Biochemist: The target is the competence protein ComFB from Bacillaceae: MIVNAMERIMKDLLDEYQNRLQLTCTCNECLDDILALTLNKTEPRYVTKEEKIMFIKAEFVDKQEMTSLLVKLAECAKIVSDRPLCQKQQKRNDSNHLSYL

The starting design is an 82-residue minibinder: SEDEERELQRKQMILFLLDLIQEFDSPYGSGINSKVYKALRKQIDNIKNYDEAWSIVMKAAEALLGGDEVDFDEVAEALEKA

The predicted pose of the binder on its target:
């Protein structure tokens, strides 16, 4: 079993900074879109045991490394917030087929 | 209105990005962090094209993260034109 540690780390960051990212929609679809976009811009950190995630997380005690993640998260949050693609917003946007991914 | 609320959100997103830059640059020069932040924050209050301003500040943030020096006088001048 392998796990990309960045999935948990980025999910926790998104949850922590959600109110500071000025999101226009906080539904699970939009949060998942932000997370997926951000993870696709982030180098994966695979571990073979879930308890090893905390060793990867310890790297981001460094402020420069943490800021790098937050800047990417802010970029992706803006992309989704400018044009949400969730089902609730799709009714209002009258959009055909759109994808970030 | 929704338009005014979105413009406020975009302004707040830019300010959040500036806060990240301020925290990143704190080990270098103590006065530059505070002066630069205050100057750029004032420029953002007068911006009319927030998408362009976001791109300008994001580009500065990426340069700092890459180890490049950023000329904040040029950033402020670009923001003034936005």
């Amino acid at each position: 079993m392998i796990v990309n540690a960045m999935e948990r780390i980025m999910k926790d960051l998104l949850d922590e900074y959600q109110n500071r990212l000025q999101l226009t929609c906080t539904c699970n679809e939009c949060l998942d879109d932000i997370l997926a976009l951000t993870l696709n811009k982030t180098e994966p950190r695979y571990v073979t045991k879930e308890e090893k995630i905390m060793f990867i997380k310890a790297e981001f005690v460094d402020k420069q490394e943490m800021t790098s993640l937050l800047v990417k998260l802010a970029e992706c949050a803006k992309i989704v917030s400018d044009r949400p693609l969730c089902q609730k917003q799709q009714k209002r946007n009258d959009s055909n087929h759109l994808s970030y991914l | 209105s929704e338009d005014e609320e979105r413009e406020l959100q975009r302004k707040q997103m830019i300010l959040f990005l500036l806060d990240l830059i301020q925290e990143f640059d704190s080990p270098y020069g103590s006065g530059i962090n505070s002066k630069v932040y205050k100057a750029l924050r004032k420029q953002i209050d007068n911006i009319k094209n927030y998408d362009e301003a976001w791109s300008i500040v994001m580009k500065a943030a990426e340069a700092l993260l890459g180890g490049d020096e950023v000329d904040f006088d040029e950033v402020a001048e670009a923001l003034e034109k936005a």

Where do they meet?

Structural biologist: The structures and binding outcomes here are all computed, not measured. The binder's first and third helices cover a mostly helical site. Target Leu21, Leu70, Val71 and Ala74 form a nonpolar patch, bordered by charged residues such as Arg20, Lys63 and Lys78 and by a loop from Gln22 to Thr24. Each variant mutates the binder and is compared with the baseline, the best design so far.

Biochemist: If the Phe24Ser, Trp54His variant were built, would it beat the baseline?

Structural biologist: Probably not; it is predicted to fall far short. In the baseline, Phe24 in the first helix rests on target Gln64 and Thr67, and Trp54 in the third covers target Ala74 and Lys78. The variant has no reliable pose, perhaps because both replacements are smaller and more polar.

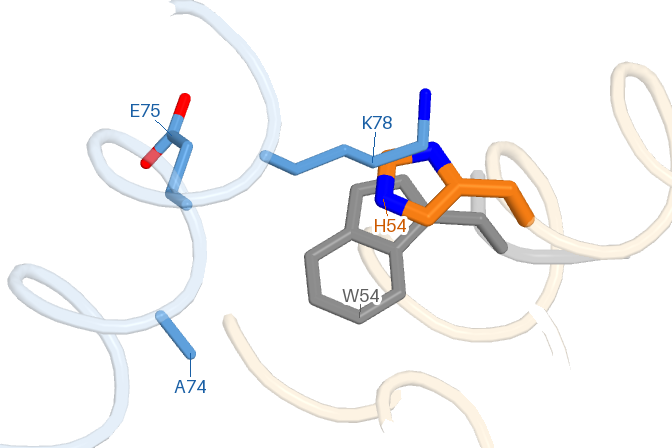
Trp54His overlaid on the earlier pose by target Ala74, Glu75 and Lys78, with the old side chain gray, the new orange and the target blue. These views use one predicted model apiece and draw its polar contacts as dashes; the text follows the consensus of the predictions, so the two can differ.

Biochemist: Can I order Leu17Thr with Leu65Phe without losing binding?

Structural biologist: No, predicted binding drops sharply. Both leucines touch target Val71, and Leu65, in the third helix, also meets target Thr67 and Ser68. No dependable pose emerges. Threonine may be too short and the ring too bulky, though either alone could be responsible.

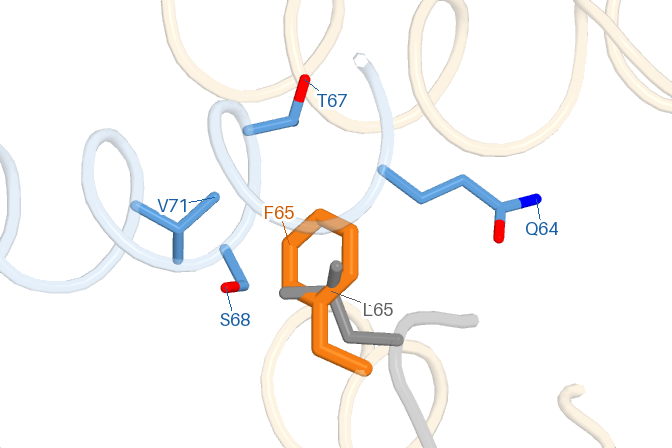
Leu65Phe near target Gln64, Thr67, Ser68 and Val71.

Biochemist: Would Asp19Glu with Leu65Trp bind less well than the baseline?

Structural biologist: Yes, far less well in the prediction. Asp19 only grazes target Arg20, whereas the longer glutamate forms a salt bridge. But Trp65 trades target Val71 for Gln64, and binder Phe16 loses target Ala74. The large ring may disturb more packing than the bridge repays.

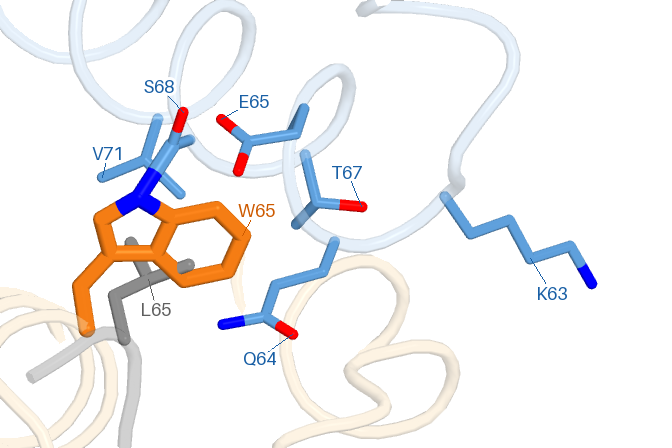
Leu65Trp near target Gln64, Thr67, Ser68 and Val71.

Biochemist: True or false: Phe16Gln with Leu20His binds less tightly than the baseline.

Structural biologist: True, it is predicted to bind much less tightly. Phe16 nestles among target Tyr17, Arg20, Leu21 and Ala74, while Leu20 covers target Leu70 and Val71. The variant's placement is uncertain. Polar groups presumably pay to shed water here without finding hydrogen-bond partners.

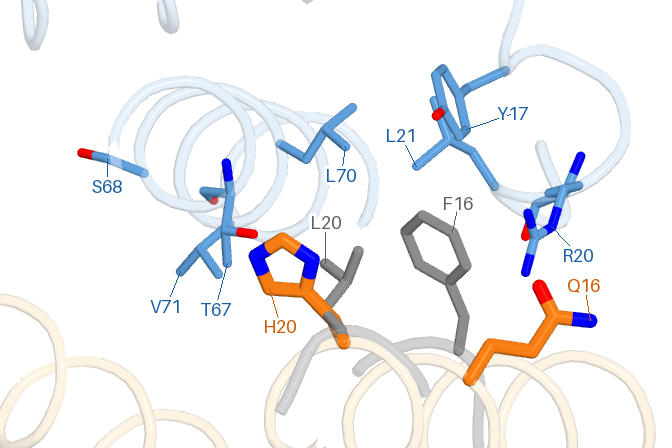
Phe16Gln and Leu20His overlaid on the earlier pose, near target Tyr17, Leu21, Leu70 and Val71.

Biochemist: Is Asp19Asn with Phe24Asn likely to hurt the interaction?

Structural biologist: Yes, the prediction is much worse. Neutral Asn19 makes no lasting target contact, and Asn24 keeps target Thr67 but loses Gln64. Both the lost charge near target Arg20 and the reduced packing could contribute.

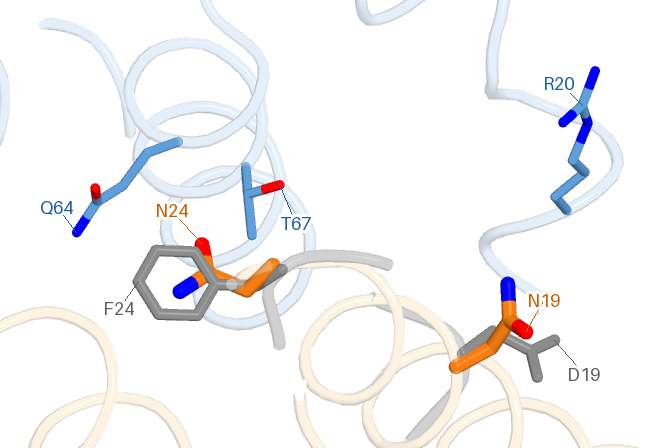
Phe24Asn and Asp19Asn with target Arg20, Gln64 and Thr67.

Biochemist: Would a Met13Asn, Met58Ser variant outdo the baseline?

Structural biologist: Probably not; its predicted binding is far weaker. Met13 reaches from the first helix to target Leu21, Gln22 and Lys78, and Met58 from the third to target Val71 and Glu75. There is no trustworthy pose, but shortening both side chains plausibly leaves gaps.

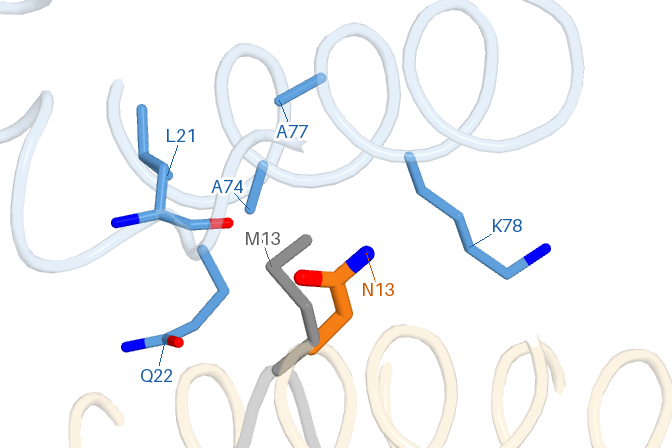
Met13Asn near target Leu21, Gln22 and Lys78.

Biochemist: Could I order Gln12Asn with Phe16Gln and keep the binding?

Structural biologist: No, expect a large drop. Asn12 still touches target Gln22, but Gln16 retains only target Arg20 from the ring's old neighbors. Binder Met13 also loses target Gln22, and binder Leu20 loses target Val71. That suggests the ring helps seat the surrounding helix, although it isn't changed alone.

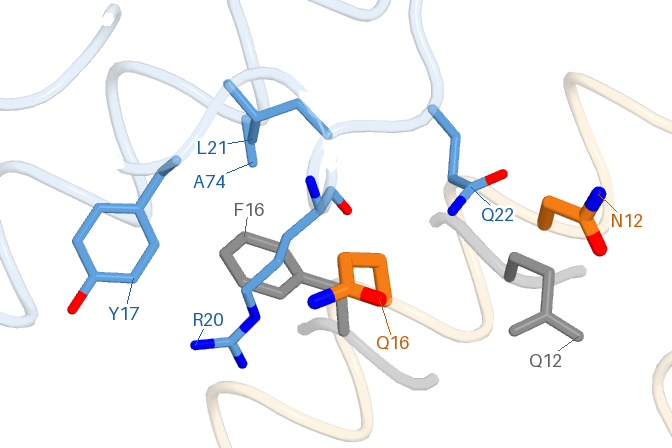
Phe16Gln and Gln12Asn with target Tyr17, Arg20, Leu21, Gln22 and Ala74.

Biochemist: Would Gln9Leu with Phe16Leu bind more weakly than the baseline?

Structural biologist: Yes, much more weakly, by prediction, and without a convincing pose. Leucine keeps position 16 nonpolar but may not fill the ring's space. Gln9, which lies against target Gln22, also loses its polar amide, so the cause stays open.

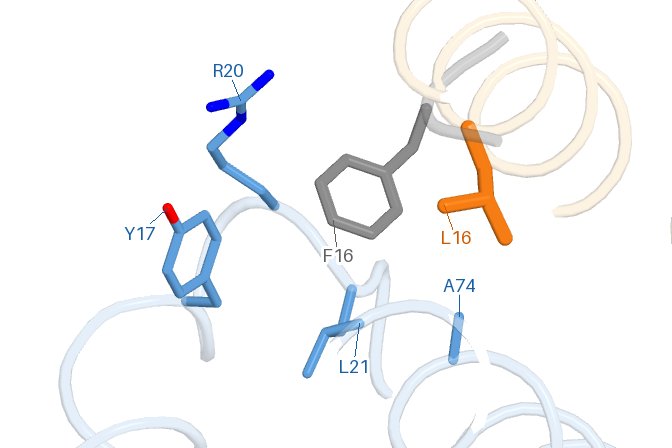
Phe16Leu overlaid on the earlier pose, among target Tyr17, Arg20, Leu21 and Ala74.

Biochemist: True or false: Gln12Thr with Met13Thr weakens binding.

Structural biologist: True; the predicted loss is large. Both original residues lean on target Gln22, and the variant finds no settled pose. Threonine is short and branches close to the backbone, so it may lack reach and strain the helix.

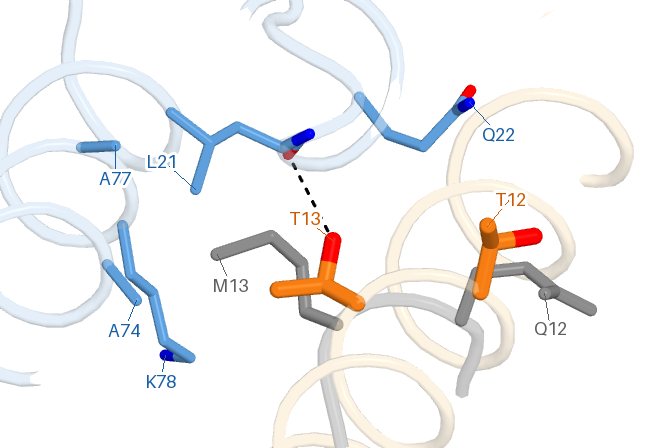
Met13Thr and Gln12Thr near target Leu21, Gln22 and Lys78.

Biochemist: Is Met13Gln with Glu23Asp likely to harm the interaction?

Structural biologist: No, it is predicted to help, and this variant becomes the baseline. Gln13 gives up methionine's packing on target Leu21 and Lys78, but stays against Gln22 and hydrogen-bonds to its backbone. Binder Gln9 gains hydrogen bonds to that backbone and to target Thr24, while binder Arg10 loses its salt bridge to target Asp82. Position 23 only brushes target Lys63, before and after. Glutamine seems to combine methionine's reach with an amide suited to the loop, though the mutations aren't separated.

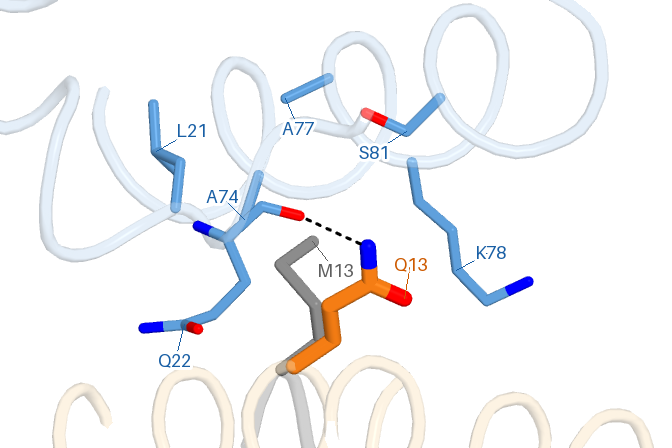
Met13Gln near target Leu21, Gln22 and Lys78.

Biochemist: If Asp23Asn with Leu65Glu were built, would it beat this baseline?

Structural biologist: Probably not; they are predicted to be about even, so the baseline stays. Asn23 settles against target Lys63 and hydrogen-bonds to target Thr67. Glu65 keeps target Ser68 and forms a salt bridge with Lys72, but loses leucine's packing on Thr67 and Val71 and its backbone hydrogen bond to Gln64. Binder Phe24 now reaches target Val71. The gains may simply offset the losses.

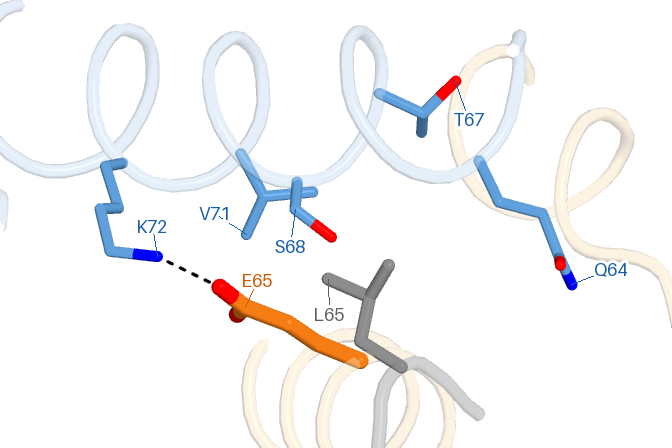
Leu65Glu with target Thr67, Ser68, Val71 and Lys72.

Biochemist: Can I order Leu17Lys with Leu65Val without sacrificing binding?

Structural biologist: No, modelled binding falls steeply, and no clear pose remains. Both leucines lie on target Val71. Lysine would put a charge against that nonpolar surface, and the shorter valine may not reach it.

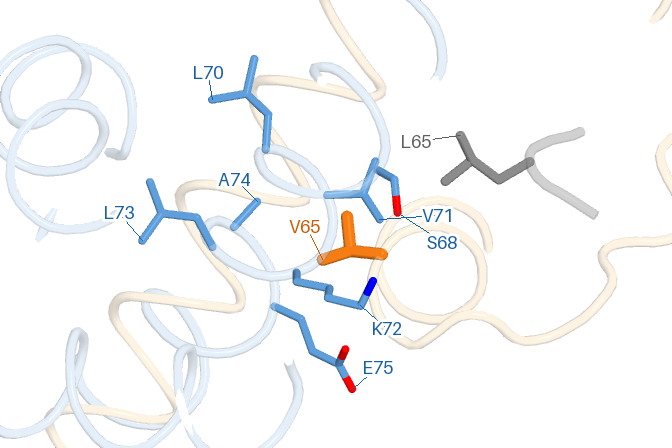
Leu65Val overlaid on the earlier pose, near target Ser68, Val71 and Lys72.

Biochemist: Would Gln13Asn with Leu65Tyr bind less well?

Structural biologist: Yes, far less well, as computed. Asn13, one carbon shorter, loses the hydrogen bond to target Gln22 and hardly reaches the loop. Tyr65 keeps leucine's packing partners but not the backbone bond to target Gln64. Binder Gln9 also loses target Thr24, and binder Phe24 loses target Gln64. Both too little reach at 13 and too much bulk at 65 fit the earlier variants.

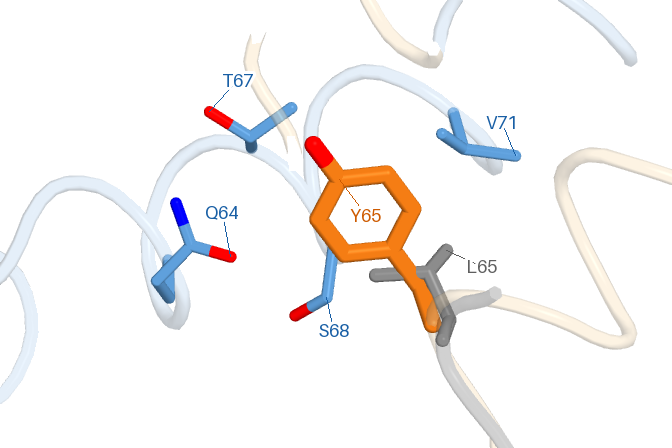
Leu65Tyr near target Gln64, Thr67, Ser68 and Val71.

Biochemist: True or false: Gln12Gly with Trp54Phe binds less tightly than the baseline.

Structural biologist: False; predicted binding is roughly equal, and neither mutation is kept. Gly12 scarcely meets target Gln22. Phe54 holds target Lys78 and exchanges Ala74 for Glu75, while binder Ala61 loses target Val71. So the Gln12 side chain looks dispensable, and a smaller nonpolar ring seems adequate at 54.

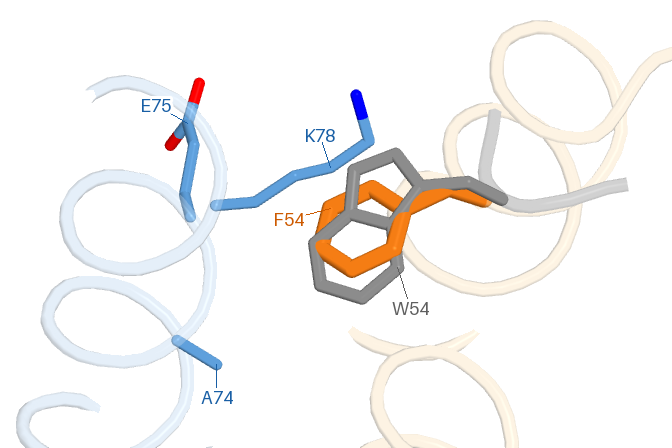
Trp54Phe with target Ala74, Glu75 and Lys78.

Biochemist: Is Glu2Gln with Phe24Met likely to hurt?

Structural biologist: No, the predicted interaction stays about the same, and so does the baseline. Gln2, at the start of the first helix, loses the salt bridge to target Arg92, which may be too exposed to matter much. Met24 keeps target Thr67 but not Gln64. Asparagine did that too, so contacts alone don't explain the difference; methionine's larger nonpolar surface might.

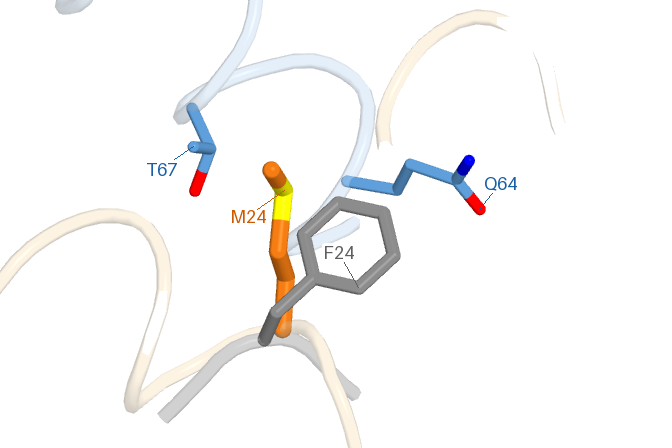
Phe24Met beside target Gln64 and Thr67.

Biochemist: Would an Arg10Lys, Pro27Glu variant beat the baseline?

Structural biologist: Most likely, yes; predicted binding improves, making it the new baseline. Neither old residue holds a steady target contact. Lys10 just skims target Asp82, and Glu27, at the end of the first helix, packs against target Lys63. Binder Gln13 adds a hydrogen bond to the backbone of target Leu21 and packs on Lys78. Binder Gln9 moves its backbone bond from target Gln22 to Leu23, and binder Ala61 loses target Val71. Replacing proline with an acid near a lysine may help seat the helix, but either mutation could be responsible.

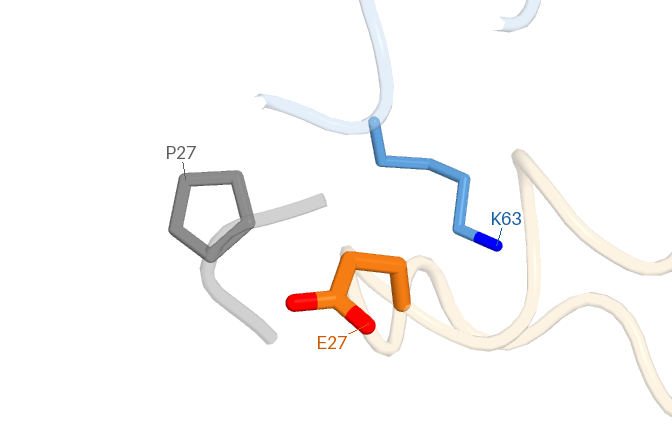
Pro27Glu beside target Lys63, with the old binder overlaid on the new pose.

Biochemist: Can I order Phe24Tyr with Met58His without losing binding?

Structural biologist: Yes, binding is expected to hold about steady, so the baseline stands. Tyr24 matches phenylalanine's contacts with target Lys63, Gln64 and Thr67. His58 keeps target Glu75 but leaves Val71, which binder Ala61 regains, perhaps compensating. Binder Trp54 loses target Ala74, and binder Leu65 loses target Ser68.

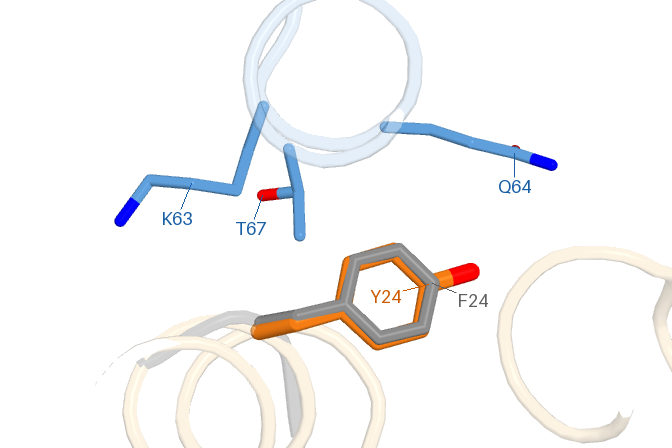
Phe24Tyr with target Lys63, Gln64 and Thr67.

Biochemist: Which design comes out best?

Structural biologist: The one carrying Arg10Lys, Met13Gln, Glu23Asp and Pro27Glu, which has a confidently modelled interface and is predicted to bind far better than the start: SEDEERELQKKQQILFLLDLIQDFDSEYGSGINSKVYKALRKQIDNIKNYDEAWSIVMKAAEALLGGDEVDFDEVAEALEKA

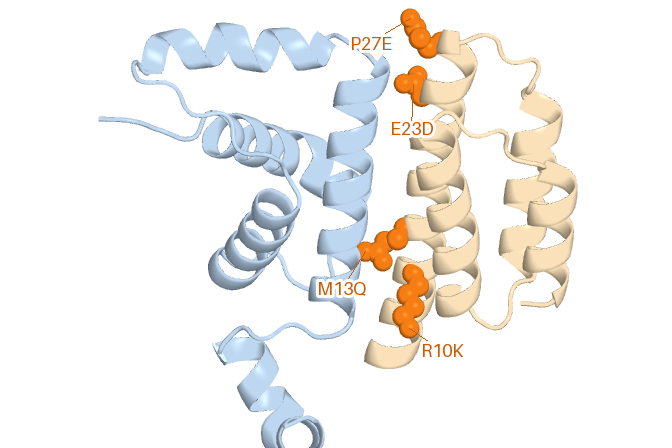
The final complex, with the target pale blue, the binder pale orange and side chains that differ from the start as orange spheres.

Biochemist: So what does this target want from a binder?

Structural biologist: The predictions favor a nonpolar center: binder Phe16 against target Tyr17, Leu21 and Ala74, with binder Leu17, Leu20 and Leu65 around target Val71. They favor sizeable side chains on the flanks, with Phe, Met or Tyr at 24, Trp or Phe at 54, and Met or His at 58.

At the rim, they favor binder Gln9 and Gln13 hydrogen-bonding to the target's loop, and acids facing its basic residues. In the final model, binder Asp19, Asp23 and Asp51 form salt bridges with target Arg20, Lys63 and Lys78, respectively, with binder Glu27 also beside that Lys63.

Since the mutations come in pairs, each preference is an inference. Still, the predictions argue against replacing Phe16, putting polar residues at 17 or 20, shortening 13, using small polar residues at 24, or placing an aromatic ring at 65.